Substitutions in a minibinder against a SnoaL-like domain-containing protein

The target is a SnoaL-like domain-containing protein from unclassified Gammaproteobacteria.

Target sequence: MKSIVVFFLIGLVSASTWAEDSQNIKELYKRWAEAVEEADIDSYVSVLHPQVKLMPPQSDPFEGKEQYRKFLEPVFSSAVYRIDVEVEPEIELIGDVALAEYEYVIHIDLKDGKDSIDQEGALTASRNHNVYFDVLVRGSSGKWEVYRHTWRSK

Starting binder: GHDDDDDDSDGQILLLMMLIMQVLDDAAANSPPPPGDDDDDSEQREELIIKVLDLLMELQRLLSSSDDEEDEEAFQEVRGDVRARLRRLVAS

Predicted starting complex, target first:
């Protein structure tokens, strides 16, 4: 009788690697972009850390998931967003913190019967080229979450 | 009359750059030896990294009111240097 199963499983299960963490974060960005295009606020805020700060270049930061959910409600009720990825997210891991840099072109189409997005701070142009710089943290469960979300117009 | 302008954004930018570099220099001087499984050092390092990144993002916000190409290039150099220092801190 040989006790080979335990050593085999230990040898195959290693700590989370840089490549695995980078892949998990890239999948997070895919889900996040899909949430934007589907106007799925629950999915959107699910990628955010509870103490997230979202920092538009020309307005006060949004603090926390619930403040941003309230911001998104009139935005997604008024408009449809489409995302063209100009630069795919480039991920850098620094311990349990990650940095992501990427560029999207956001196309905003107003829904039928809407003249504008009635929300202070919402993007006003139909085409927006944004450069993003994000900080993500890994929680104790190993789940990556967006902790800081910043951008500027290009 | 003489008016002093307390809203000197150039002074705020310089102060913030100096603060970022001071925090990083202090962290490099206090790098702990590698303990076996001491999670307190990992949590302290994470807090430091986040603090530095928060300061860097505030610097970016101050600079975003400028359309000056030299300011953008300077910011990118600072960001690159900060990220390199953070990578060394984690690797040590």
């Amino acid at each position: 009788m040989k006790s080979i199963v335990v050593f085999f499983l230990i040898g195959l299960v290693s700590a989370s690697t840089w490549a695995e963490d980078s892949q998990n974060i890239k999948e997070l960005y895919k889900r996040w972009a899909e949430a934007v295009e589907e106007a799925d606020i629950d999915s959107y805020v699910s990628v955010l850390h509870p103490q997230v700060k979202l920092m538009p270049p020309q307005s006060d930061p949004f603090e926390g998931k619930e403040q941003y959910r309230k911001f998104l409600e009139p935005v997604f009720s008024s408009a449809v967003y489409r995302i063209d990825v100009e630069v795919e997210p480039e991920i850098e891991l620094i311990g349990d913190v990650a940095l992501a840099e990427y560029e999207y072109v956001i196309h905003i189409d107003l829904k039928d019967g809407k003249d504008s997005i009635d929300q202070e701070g919402a993007l006003t142009a139909s085409r927006n080229h944004n450069v993003y710089f994000d900080v993500l943290v890994r929680g104790s469960s190993g789940k990556w979450e967006v902790y800081r979300h910043t951008w500027r117009s290009k | 009359g003489h008016d002093d302008d307390d809203d000197d954004s150039d002074g705020q930018i310089l102060l913030l750059m100096m603060l970022i570099m001071q925090v990083l220099d202090d962290a490099a001087a206090n790098s702990p030896p590698p303990p076996g499984d001491d999670d307190d050092d990992s949590e302290q390092r994470e807090e430091l990294i986040i603090k530095v990144l928060d300061l860097l993002m505030e610097l970016q916000r101050l600079l975003s009111s400028s359309d000056d190409e030299e300011d953008e290039e300077a910011f990118q150099e600072v960001r690159g240097d900060v990220r390199a220092r953070l990578r060394r801190l984690v690797a040590s």

All structures here are predicted, and every outcome is calculated from the modelled interface rather than measured.

We begin with M57W, which is predicted to bind far worse than the starting design. M57, in the binder's helix 2, lies against target M55, F133, V135, R148 and T150. With tryptophan, the binder can no longer be placed reliably. A flexible methionine can adapt to this site, whereas a large, rigid ring probably cannot.

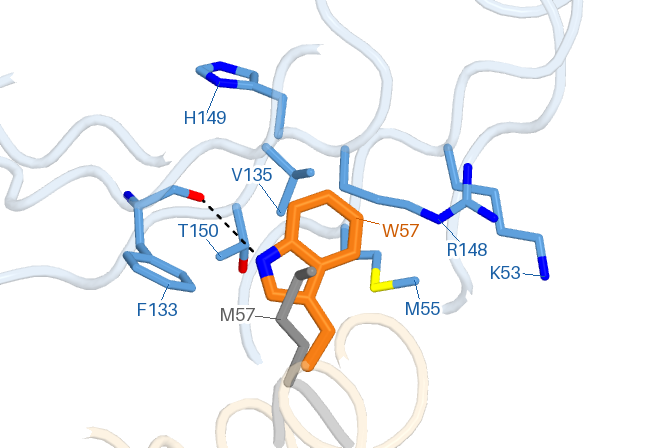
M57W near target M55, F133, V135, R148 and T150, with the old side chain gray, the new one orange and target residues blue. The close-ups each come from a single predicted structure, whose polar contacts are dashed; the discussion ignores those that don't recur across predictions.

S42D leaves computed binding essentially unchanged. Neither serine nor aspartate at this helix 2 position keeps a steady contact with the target, which likely explains the indifference. The starting design remains the incumbent, the best so far.

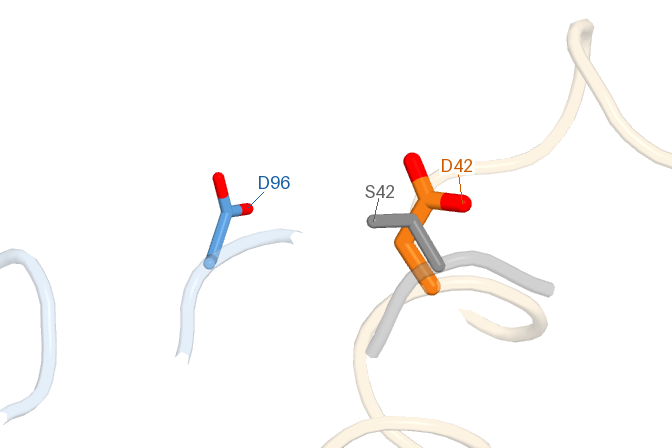
S42D, shown with target D96.

L53P/R83K is strongly disfavored by the calculation. In the incumbent, L53 of helix 2 touches target L99 and V135, while R83 of helix 3 forms salt bridges with target E92 and E101 and leans on L99. The variant has no dependable binding pose. Lysine keeps the charge, so the helix-breaking proline is the likelier culprit, although the pair does not isolate it.

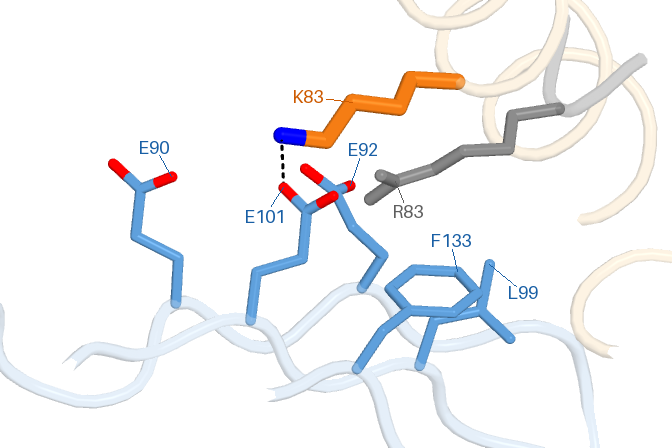
R83K near target E92, L99 and E101.

With M57E/R83E, computed binding drops sharply, and the placement is again uncertain. One glutamate puts a charge into methionine's largely nonpolar site, and the other replaces an arginine that paired with target E92 and E101. Either burial of charge or repulsion could be responsible.

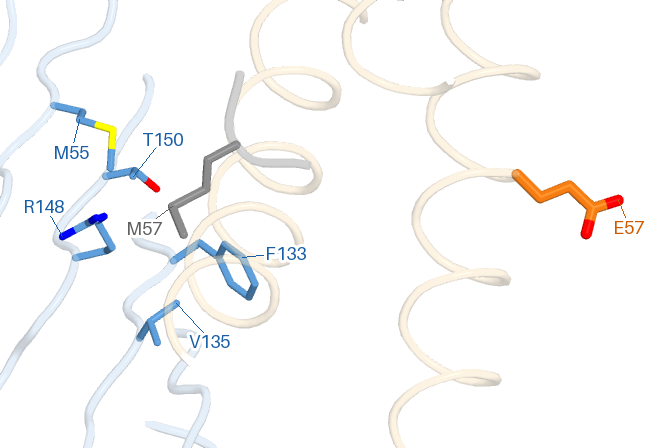
M57E, with the variant laid onto the earlier design's pose, among target M55, F133, V135, R148 and T150.

M57A/Q76N is predicted to bind worse, and the model cannot settle on a pose. Binder Q76, in helix 3, had no consistent target contact, whereas alanine removes most of the side chain that reached target M55, F133 and V135. Together, the variants at position 57 suggest that methionine's length, flexibility and nonpolar character all suit the site.

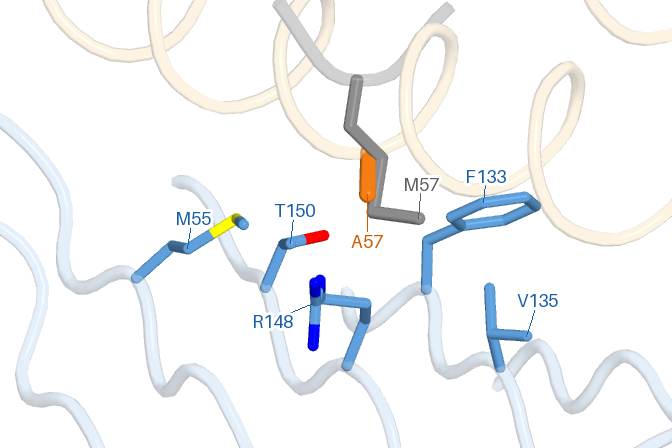
M57A beside target M55, F133, V135, R148 and T150.

The calculation disfavors E46D/I50V. In helix 2, E46 only grazes target D96, V97 and V137, while I50 rests against target V137 and Y147. Both substitutions shorten a side chain, and the resulting pose is unreliable. Weaker nonpolar packing at position 50 is plausible, but the aspartate may also contribute.

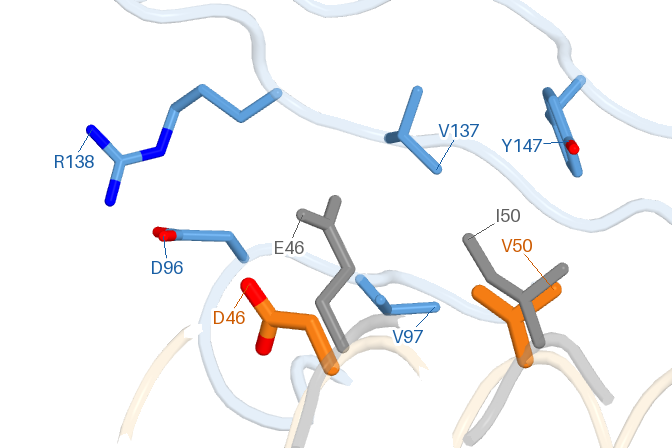
E46D/I50V near target D96, V97, V137, R138 and Y147.

L53K sends computed binding far down and leaves the binder without a trustworthy placement. The leucine met target L99 and V135, which offer nothing to compensate a buried charge. This single substitution suggests that position 53 needs to stay nonpolar.

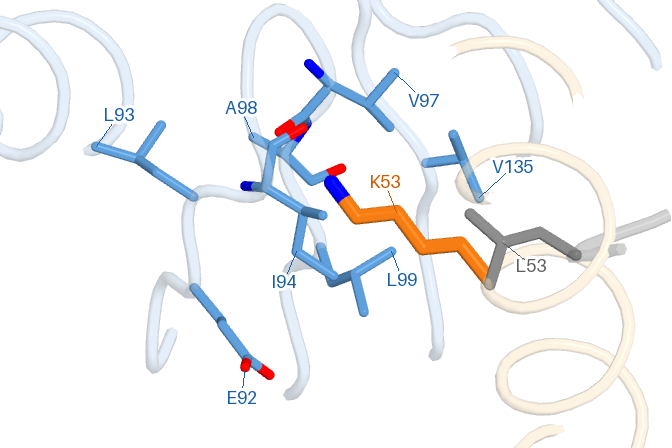
L53K, with the variant laid onto the earlier design's pose, near target I94, V97, L99 and V135.

E46R/R79M is predicted to bind better. Where glutamate made only glancing contact, R46 lies along target V137 and hydrogen bonds to the backbone of target R138. In helix 3, position 79 trades a salt bridge with target E101 for nonpolar contact with target F133. Arginine's reach and its fit to an acidic neighborhood may help, but the credit cannot be divided. Both substitutions pass into the new incumbent.

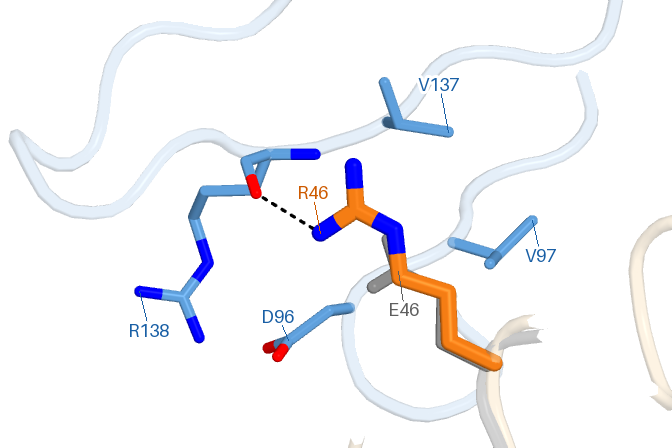
E46R beside target D96, V97, V137 and R138.

Computed binding goes up with Q60F/R83V. In helix 2, Q60 merely brushed target T150 and R152, but F60 spreads across target V131, Y132, F133, T150, W151 and R152. V83 gives up the arginine's salt bridges and meets target I94 instead.

Elsewhere, binder R46 gains a salt bridge with target D96, binder L56 reaches target F133, and binder R61 reaches target T150. Binder R87 and V90 lose their packing against target E92 and I94, respectively. The broad aromatic contact is an attractive explanation, though valine may share the credit. This design becomes the incumbent.

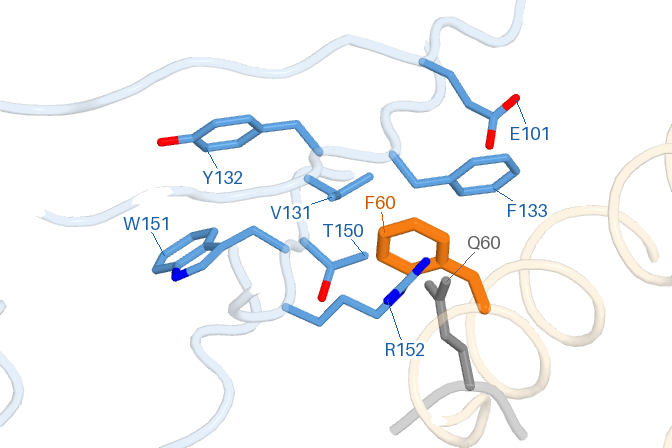
Q60F against target V131, Y132, F133, T150, W151 and R152.

F60I/R61D is predicted to bind much worse. Of the phenylalanine's partners, isoleucine retains only target F133. Binder R61 had touched target M55 and hydrogen bonded to T150, while aspartate makes no lasting contact. Binder Q76, M79 and V83 also lose contacts, although V90 regains target I94. Shrinking these neighbors probably strips away a central part of the interface.

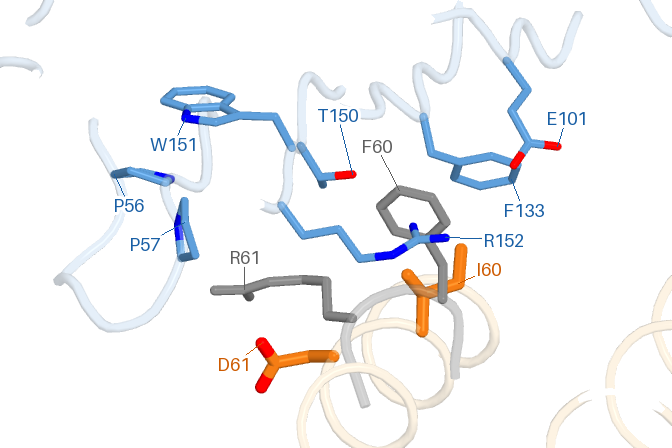
F60I/R61D near target P56, F133, T150, W151 and R152.

E72R/F75T lowers computed binding greatly. In helix 3, E72 formed a salt bridge with target R152, and F75 lay against target F133. Neither replacement holds a contact, and binder Q76 and M79 lose target E101. Charge reversal and removal of an aromatic ring could each loosen this end of the helix.

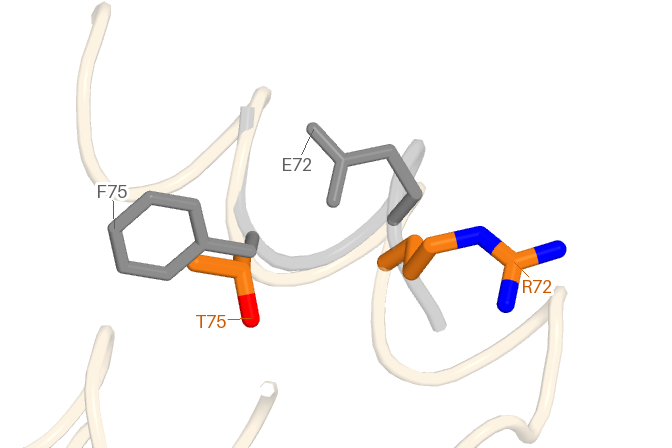
E72R/F75T, with the old binder laid onto the new pose and no target residue close enough to be drawn.

Q76Y/V83H is disfavored by the calculation. Y76 preserves the glutamine's hydrogen bond to target E101 and adds packing there, while H83 touches target E92 as well as I94. Binder M57 and V90 also gain contacts. However, binder M79 loses target E101, and binder R87 loses both its salt bridge with target E92 and its hydrogen bond to the target L93 backbone. The bulkier rings may displace useful neighbors, so added contact need not mean a better design.

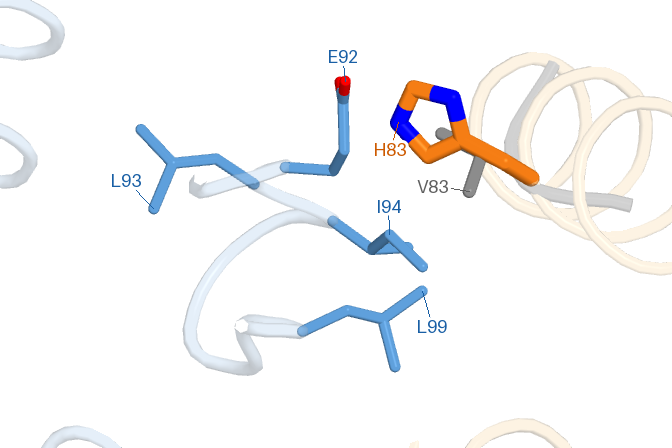
V83H near target E92, L93, I94 and L99.

For P33A/F60H, computed binding goes down. Binder position 33 lies in a loop and has no stable target contact in either form. H60 keeps only target F133, and binder L56, R61 and M79 lose packing, although binder S64 gains a hydrogen bond to target R152. The smaller, more polar ring seems a poor stand-in for phenylalanine.

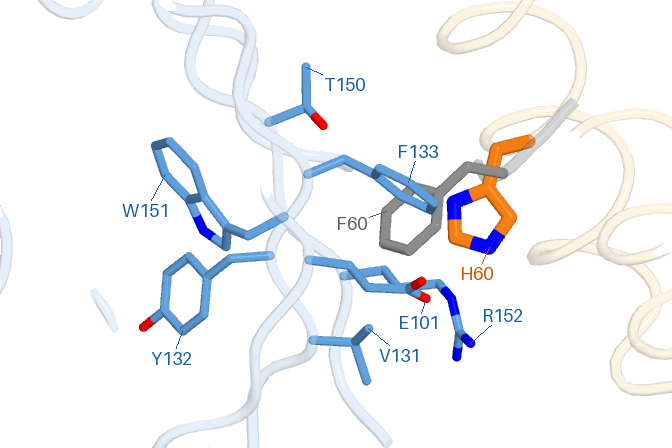
F60H near target V131, F133, T150, W151 and R152.

L53I/F60R is predicted to bind worse. I53 stays nonpolar but shifts from target V135 to L99 and F133. R60 exchanges the broad aromatic contact for a salt bridge with target E101, at the price of sitting near the positive target R152. Binder L56, R61 and M79 again lose packing. Every replacement of F60 came with a second substitution, but their shared decline points to the phenylalanine.

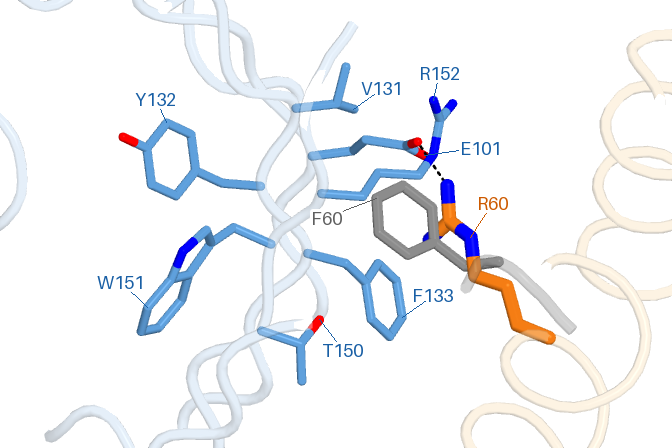
F60R near target E101, F133, T150 and R152.

The calculation favors M79K. Methionine simply rested against target E101, whereas lysine forms a salt bridge with it and lays its aliphatic stem on target L99. Binder R61 gains a hydrogen bond to the target M55 backbone, and binder V90 returns to target I94. Lysine appears to suit this mixed acidic and nonpolar site, which hints that the earlier gain from E46R/R79M owed more to R46. The substitution is kept.

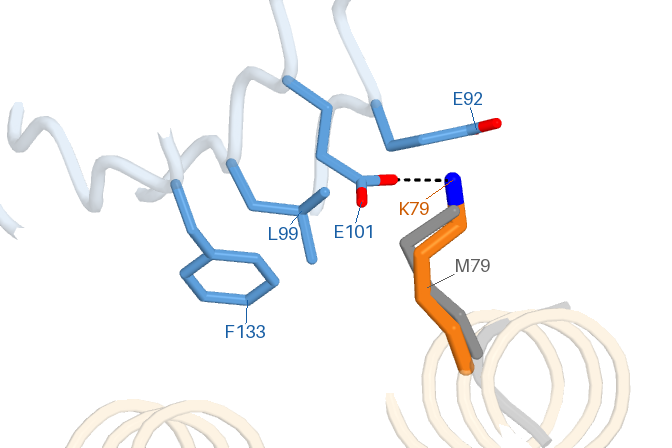
M79K beside target E92, L99, E101 and F133.

The best design overall therefore carries E46R/Q60F/R79K/R83V. It is predicted to bind far better than the starting design, and its modelled interface is confident.

Final binder: GHDDDDDDSDGQILLLMMLIMQVLDDAAANSPPPPGDDDDDSEQRRELIIKVLDLLMELFRLLSSSDDEEDEEAFQEVKGDVVARLRRLVAS

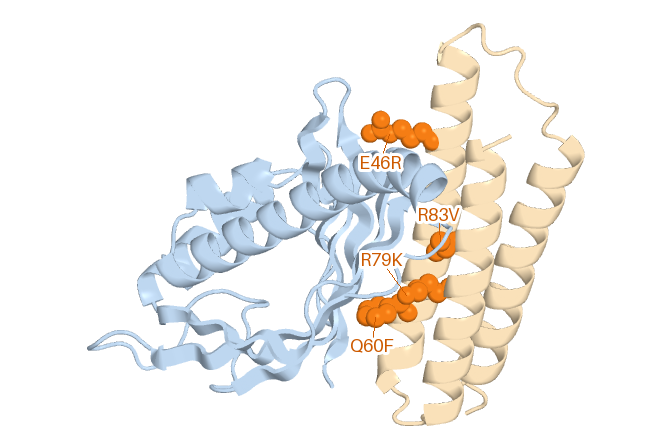
The final complex, with the target pale blue, the binder pale orange and the side chains that differ from the start as orange spheres.

The predictions favor a binder that lays helices 2 and 3 across the target's strands with a nonpolar center. That means leucine at binder position 53 against target V135, flexible methionine at 57 against target M55 and F133, and phenylalanine at 60 across the surface around target F133 and W151. Binder I50, F75 and V83 extend the packing, though their individual contributions are less certain.

Around this center, the favored design matches the target's charges: binder R46 with target D96, K79 with E101, R87 with E92, D54 with R148, and E72 with R152. Binder R61 adds hydrogen bonds to target M55 and T150. The calculations argue against charge or proline at 53, a bulky, tiny or charged residue at 57, and giving up phenylalanine at 60. They also disfavor the designs that reverse the charge at 61 or 72, or that put rings at both 76 and 83.